The target was a DUF4440 domain-containing protein from Aurantiacibacter, possibly just one domain of the full protein. The site combined two helical stretches, rich in aliphatic side chains, with the more polar strands and loops beside them.

Target sequence: MFWSKKTPKNTVKRFIDALNKRDFARVEELLADDFRLIDNTGRSLQGRDQCLELLVRLAELIPDYELTATSIVQRGEDILISGSSQTTDRLMGSASQWRARASKEKMLEWQSYARGSGASLIAQVAKSLQ

Starting binder, a 121-residue nanobody (VHH): QVQLVESGGGSVQAGGSLRLSCAASGVTFRIRSMGWFRQAPGKQREFVAAISSKGGPTYYADSVKGRFTITRDNAKNTMYLQMDSLKPEDTAVYYCNAFVLLPSGELTLYWGQGTQVTVSS

Backbone model:
């Protein structure tokens, strides 16, 4: 892949690839110590270990989930992602949007947007960790 | 909305078998993946098994591979967990779950109330 350069956008691409492959050792290496997840309602979770635990549980709950990015553009410190979420059984796909912050080596922040969303994904998944 | 009801729990001796069912109801939505988690007293809820909406790929925790089988009957909106060669370590409340991805992009997770499985030595 000609995108082997360490850039913030390439960090985001590596993060998406690791999540899709369920490579959580690689995900852990890509997360900054103070990494932050922000869900569809604006609720956030901060800390690499807590975020990793939540991401692992999400993968267990939707084991065939795949994120396909169709556009990644950098706007200042923000990296804006557009694409879709799919499952192996042909999700009637919805376009989705995300925002990230990343260094050349680490993910700093990942925010999910969903139109019409009512329930906090972080809250729903966090209940399953208790 | 989706409602999930587990059944088939109970007590068995080690080496025995049980079959759990998870019946889904709710007339307006298509369920995507479904799965089973379990929780023993004083422990976190742990993953057991999951199955895609087409009944294709299945996924198992290492602790249950080769002993448990997850299946799904989409016509009945019911998922099953066949548990063979049960061990005392399998004692837990078993919960089914379902993930629904609505056309709006909303992701919603549903849980059943749980069914107790007790395996005595």

Residues are numbered sequentially along each chain, so don't read the nanobody positions as Kabat or IMGT. Every structure and every change in binding here was predicted computationally, and none was confirmed by measurement.

In the starting model, the binder's framework did much of the work: Phe37 lay against target Arg57 and Leu61, Phe47 against Glu60, and Trp111 against Leu61 and Ser128. CDR2 met target Pro63 and Asp89, while CDR3 reached the hydrophobic patch around Leu61. Each round mutated the best design so far, which I'll call the baseline.

Round 1 was S104D + E106R, and the computed result was much weaker binding. Both positions sat in CDR3, where Ser104 had grazed target Arg115 and Glu106 had skimmed the loop from Gly116 to Ala119. An aspartate near an arginine looks attractive on paper, but the variant had no reliable docked structure in which to check for a salt bridge. The baseline stayed as it was.

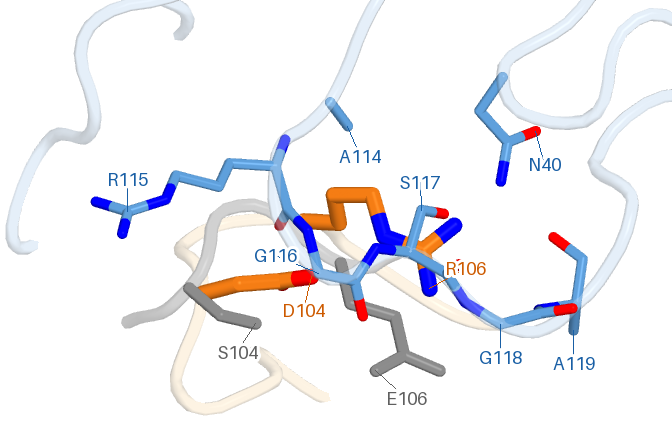
S104D + E106R overlaid on the earlier pose near target Arg115 to Ala119, with old side chains in gray, new ones in orange and target residues in blue. Each close-up shows one of several predicted models, with close polar atoms joined by dashes; only those that persist from model to model count as bonds in the text.

In round 2, K54N + T108N + L109Q was judged likely to be very detrimental to binding. In CDR2, Lys54 had rested on target Asp89. In CDR3, Thr108 had only brushed target Gln124, while Leu109 packed against Leu61 and Gln124 and hydrogen-bonded to the latter through its backbone. The variant could not be placed with confidence and was dropped. Putting a polar amide on a greasy patch was a plausible cost, though not one separable from the other mutations.

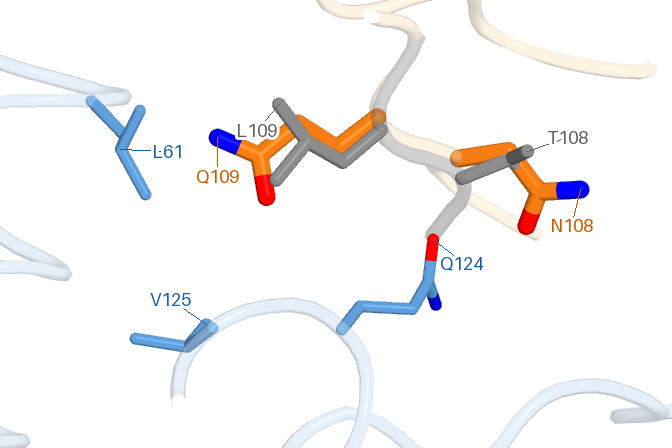
T108N + L109Q superimposed on the earlier pose beside target Leu61, Gln124 and Val125.

Making S33W + Y59I in round 3 sent predicted binding sharply down. Ser33 in CDR1 had hydrogen-bonded to the backbone of target Leu61, and Tyr59 in CDR2 had lain on Pro63. Tryptophan needs far more room than serine, and isoleucine lacks the flat face that stacks well on proline. Either might have mattered, but no dependable pose emerged, and neither was kept.

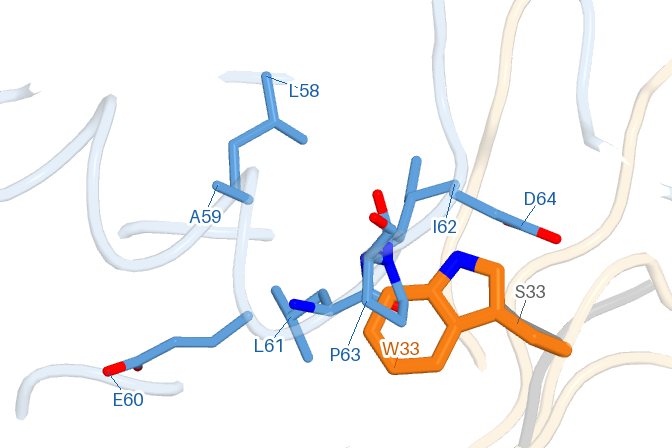
S33W overlaid on the earlier pose, with target residues Leu58 to Asp64.

For round 4, modeling suggested that E106H + T108H cost the binder a great deal of affinity. The original CDR3 residues had made only glancing contact, Glu106 with the target's Gly116 to Ala119 loop and Thr108 with Gln124. Such light contacts did not explain the loss, and the variant's placement was too uncertain to help. The baseline stood.

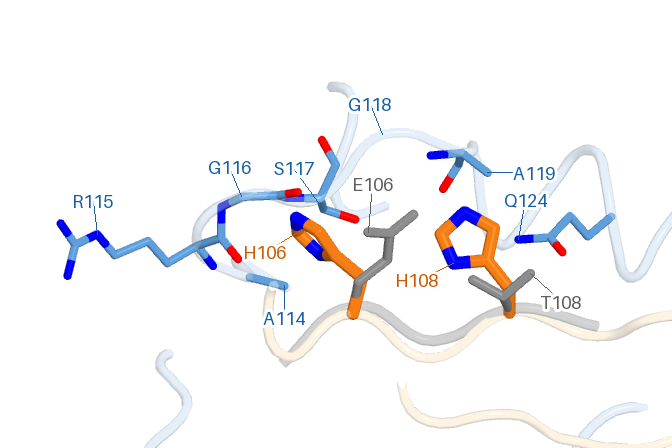
E106H + T108H superimposed on the earlier pose near target Ala114 to Ala119 and Gln124.

Round 5, S52Y + L109S, fell in the badly compromised class for predicted affinity. Ser52 in CDR2 had sat just within reach of target Asp64 and Thr88, where a tyrosine may have been too bulky. Serine at binder position 109 also removed most of the side chain that had covered target Leu61. No credible complex was found, and the pair was discarded.

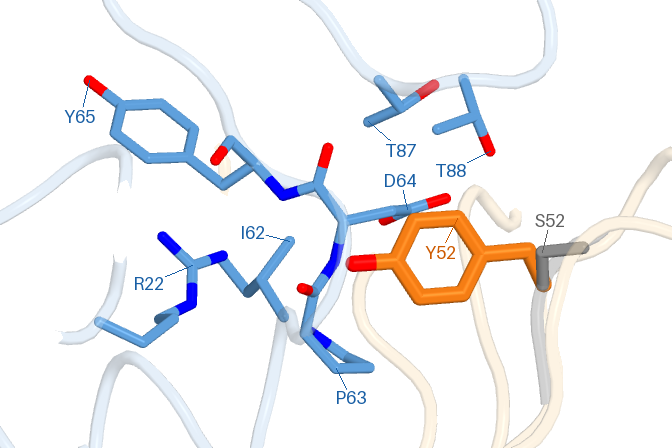
S52Y overlaid on the earlier pose among target Ile62 to Tyr65, Thr87 and Thr88.

Round 6 brought E106L + L109F, a major downgrade to predicted binding. Leucine replaced the binder's acid beside the target's glycine-rich loop, and phenylalanine enlarged the hydrophobic residue facing target Leu61 and Gln124. The model did not settle on a pose. This was another loss involving Glu106, again with a second mutation confounding it, and the baseline was unchanged.

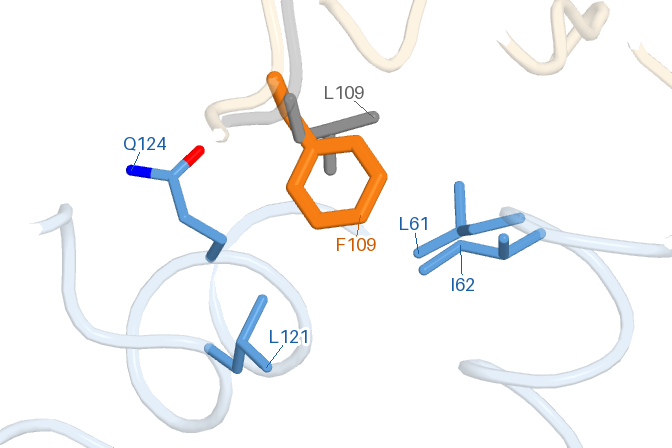
L109F with target Leu61, Ile62, Leu121 and Gln124.

In round 7, F99L + L107Y was computed to bind far more weakly. Phe99 in CDR3 had packed against target Leu61, Ile62 and Leu121, whereas Leu107 had only marginal contact with Ile62 and Gln124. Shrinking the first could have left a gap, and enlarging the second could have crowded the loop. Without a trustworthy structure both remained guesses, and the variant was set aside.

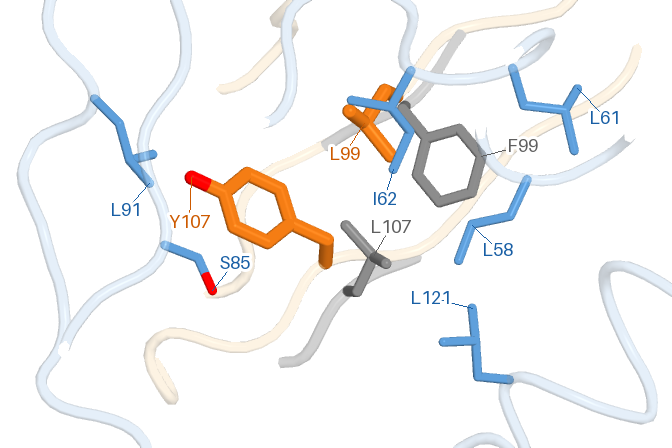
F99L + L107Y superimposed on the earlier pose near target Leu61, Ile62, Leu91 and Leu121.

Round 8, F99W + G105S, was likely about neutral for binding. The binder's new Trp99 packed on target Ile62 and Leu91 and hydrogen-bonded to the Leu61 backbone, which phenylalanine's side chain cannot do. Position 105 made no steady contact either way. Elsewhere, binder Ser33 traded its bond to the Leu61 backbone for one to Asp89, while Leu101 lost its packing on target Leu91 and Leu109 its packing on Gln124. Gains and losses apparently cancelled, so the baseline was retained.

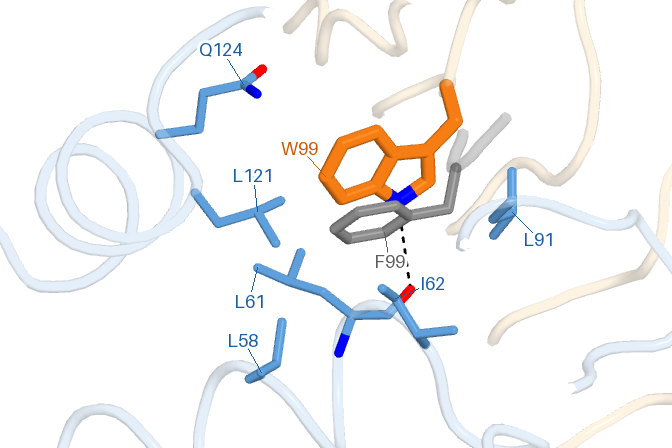
F99W surrounded by target Leu61, Ile62, Leu91 and Leu121.

With S33T + Y59I + S104N in round 9, expected binding dropped steeply. Threonine preserved the hydroxyl with which binder Ser33 had reached the target Leu61 backbone, and asparagine replaced a serine that scarcely met Arg115. Even so, the docking was unreliable and nothing carried over. Y59I was shared with round 3, which cast suspicion on losing the ring over target Pro63 without proving the case.

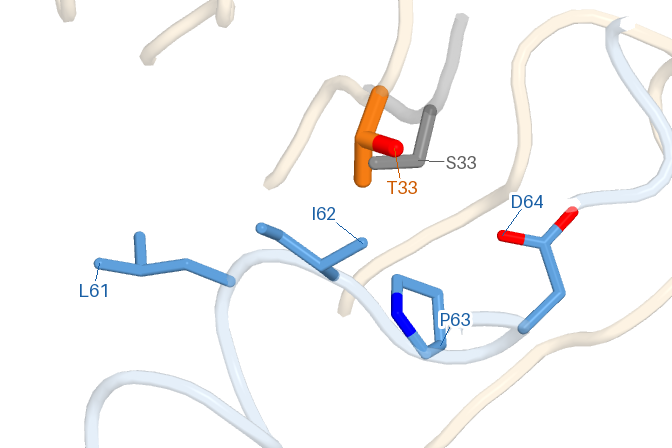
S33T next to target Leu61, Ile62, Pro63 and Asp64.

In round 10, modeling suggested that the binder gained affinity upon R32Q + G105D + L109F. Phe109 kept leucine's contacts with target Leu61 and Gln124, including the backbone hydrogen bond, and extended to Ile62 and Leu121. A broad ring plausibly suited that aliphatic surface. In CDR1, Arg32 had packed on target Leu91, while Gln32 lightly touched Thr87 and Arg90. Asp105 just reached target Met92, where glycine had made no lasting contact.

The neighbors shifted too: binder Leu101 moved from target Leu91 to Arg90, and both Ser33's hydrogen bond and Phe99's packing with Leu61 were lost. All three mutations entered the baseline. Since L109F had also been in round 6, its value evidently depended on its company, and it could not take sole credit.

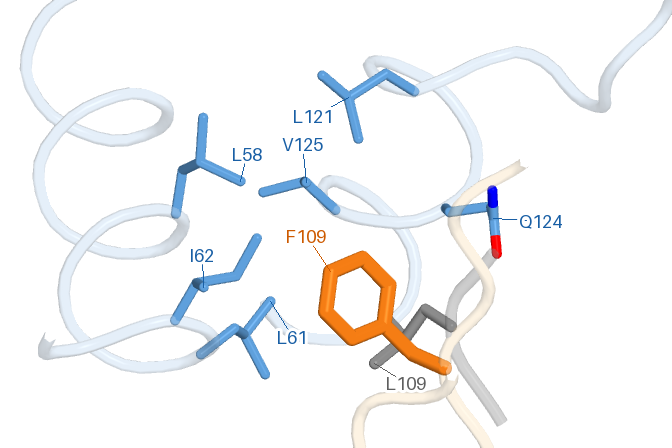
L109F amid target Leu58, Leu61, Ile62, Leu121 and Gln124.

The predicted affinity class for round 11, K54F + P57Y + L101Y, was severely compromised. In CDR2, position 54 stayed at the fringe of target Asp89, and Tyr57 packed on Pro63 and Asp64 where proline had grazed Thr88. In CDR3, Tyr101 retained leucine's contact with target Met92 but lost Arg90. These modest changes did not account for so large a drop, and the added rings were not kept.

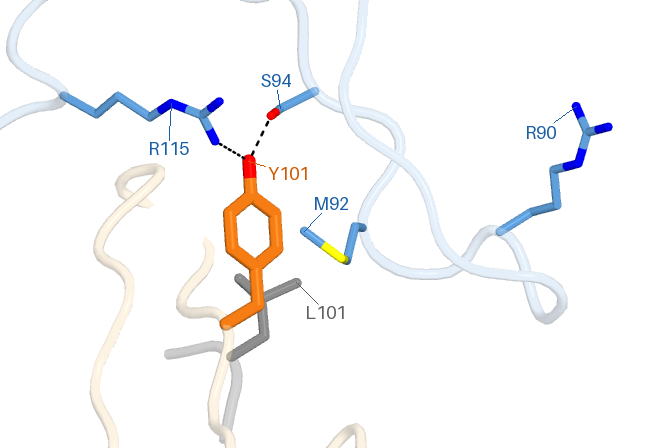
L101Y near target Arg90, Met92, Ser94 and Arg115.

Think of round 12, L101I + F109Y, as a big predicted downgrade to binding. Binder Leu101 had lain on target Arg90 and Met92, and Phe109 across Leu61, Ile62, Leu121 and Gln124. Both swaps look conservative, but isoleucine branches closer to the backbone, and tyrosine may have pushed a hydroxyl into nonpolar surroundings. No convincing pose was available to test either idea, and the baseline held.

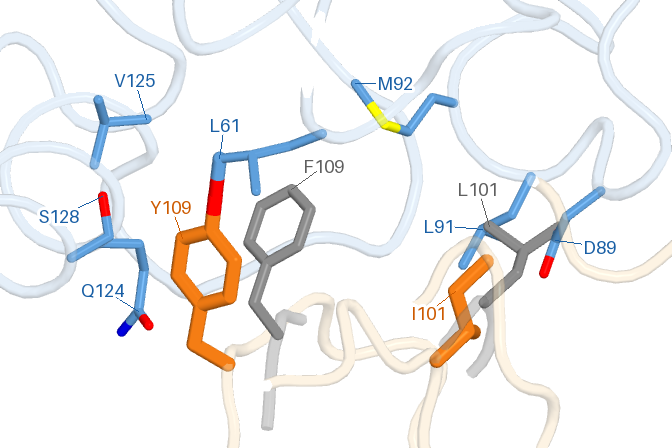
L101I + F109Y with target Leu61, Leu91, Met92 and Gln124.

Round 13, L101Y + L107H + F109H, gave much weaker computed binding. By then binder Leu107 packed on target Met92 and made a backbone hydrogen bond to Gln124, so all three positions were engaged. Making them more polar together probably eroded CDR3's hydrophobic face, although the variant's position on the target was unresolved. It was rejected.

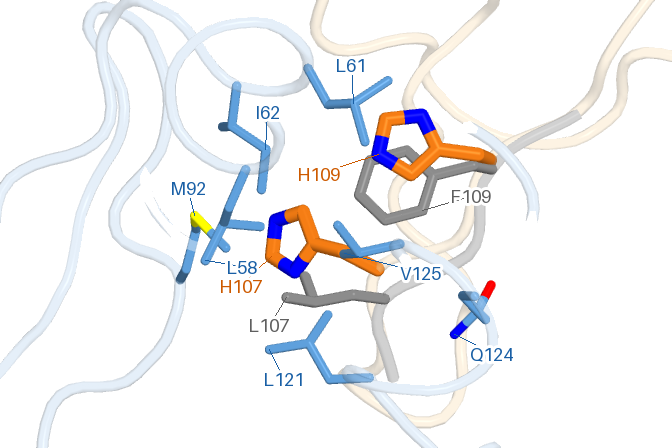
L107H + F109H overlaid on the earlier pose near target Leu61, Ile62, Met92, Leu121 and Gln124.

In round 14, S104G + T108H was likely beneficial for binding. Gly104 brushed target Arg115 much as serine had. His108 gave up the hydrogen bond that threonine had by then formed with target Gln124, only skimming that residue and Ala119, while binder Phe109 gained contact with Leu58. The mutated residues' own contacts did not explain the gain, though glycine's flexibility may have helped the loop settle. Both joined the baseline, even though T108H had been part of the losing pair in round 4.

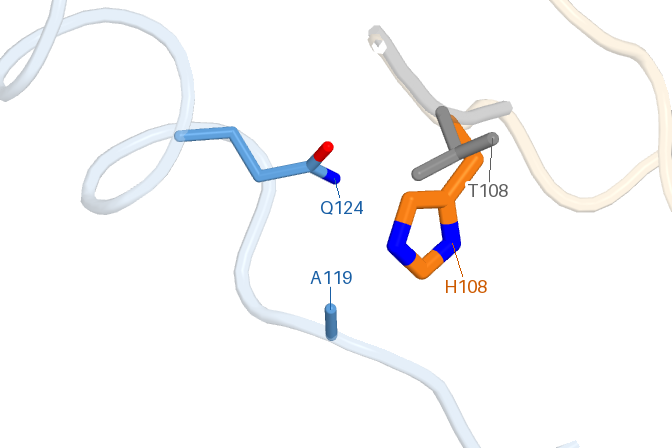
T108H alongside target Ala119 and Gln124.

Introducing P57K + L101N in round 15 raised predicted binding. Binder Lys57 packed on target Thr88, as proline had in the latest baseline. Asn101 lost leucine's packing on target Arg90 but stayed against Met92 and hydrogen-bonded to its backbone. A compact amide may have suited a spot where the target's main chain was accessible. New hydrogen bonds also linked the binder's Ser53 backbone to target Asp89, its Gly104 backbone to the Arg115 backbone, and its Asp105 to Ser96. The two mutations were carried forward together.

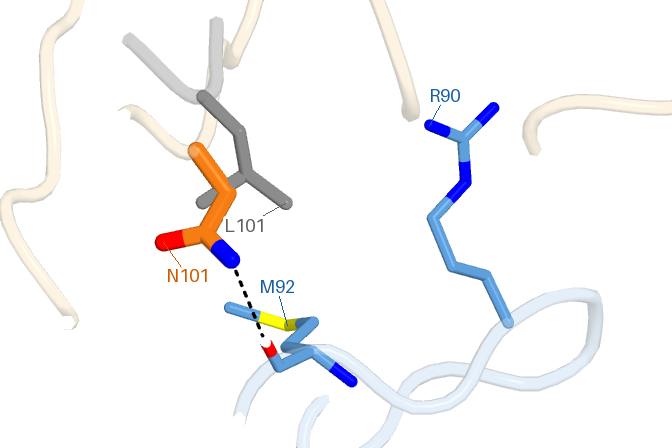
L101N beside target Arg90 and Met92.

For round 16, modeling suggested that A50S + F99G + N101F lost much of the baseline's affinity. Ser50 in CDR2 kept alanine's contact with target Pro63 and added a hydrogen bond to the Glu60 backbone. Gly99, however, lost phenylalanine's packing on target Ile62 and Met92, and Phe101 touched Met92 without asparagine's hydrogen bond.

Binder Ser33 picked up target Leu61 and Ile62, and Tyr59 reached Arg22, but the Gln32 contact with target Arg90, the Phe37 contact with Glu60 and the Gln44 bond to Glu53 disappeared. The new contacts presumably could not repay these losses and the hole left in CDR3. The variant was not adopted.

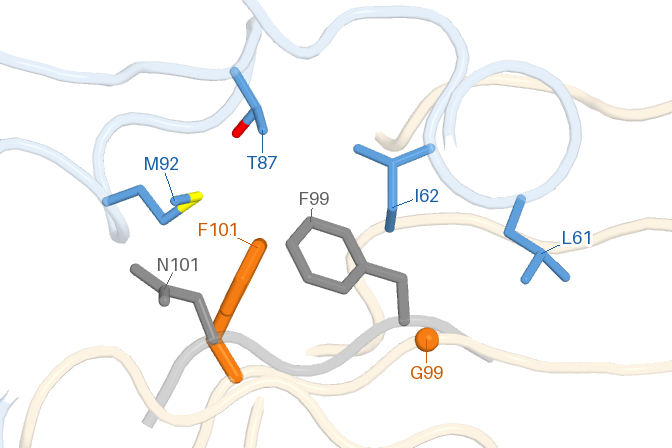
F99G + N101F with target Leu61, Ile62, Thr87 and Met92.

The best design overall was the round 15 baseline, carrying R32Q + P57K + L101N + S104G + G105D + T108H + L109F. It was predicted to bind far better than the start, with a confidently modeled interface.

Final sequence: QVQLVESGGGSVQAGGSLRLSCAASGVTFRIQSMGWFRQAPGKQREFVAAISSKGGKTYYADSVKGRFTITRDNAKNTMYLQMDSLKPEDTAVYYCNAFVNLPGDELHFYWGQGTQVTVSS

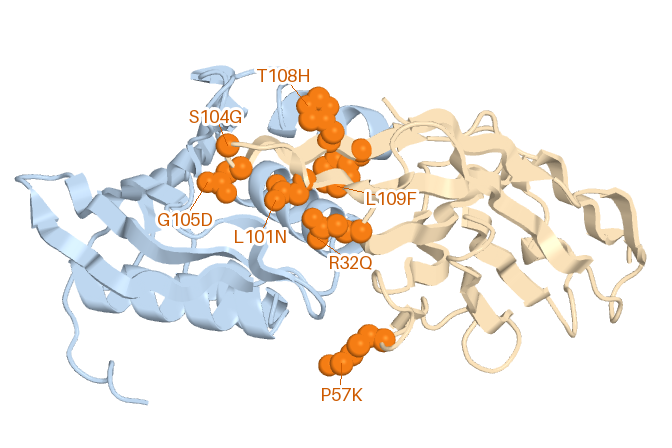
The whole final complex, with the target in pale blue, the binder in pale orange and side chains that differ from the start as orange spheres.

So what did this target want? The predictions favored hydrophobic cover for its Leu58, Leu61, Ile62 and Leu121, supplied by binder Phe109, Phe99 and Leu107 alongside framework Phe37 and Trp111. Position 99 did best with a large aromatic, and 109 with phenylalanine in the right company. Binder Phe47 on target Glu60 and Tyr59 on Pro63 completed the aromatic contacts.

Around that core, the models favored hydrogen bonding: binder Gln32 to target Thr87, Asn101 to the Met92 backbone, a flexible Gly104 to the Arg115 backbone, Asp105 to Ser96 and Glu106 to the Gly118 backbone. The binder's own backbone held target Asp89 from positions 53 and 54, and Gln124 from 107 and 109.

The predictions disfavored variants with polar residues at binder position 109, smaller residues at 99, aromatics at 101, or replacements for Tyr59 or Glu106. Every mutation was tried in combination, so treat these as leads to test singly.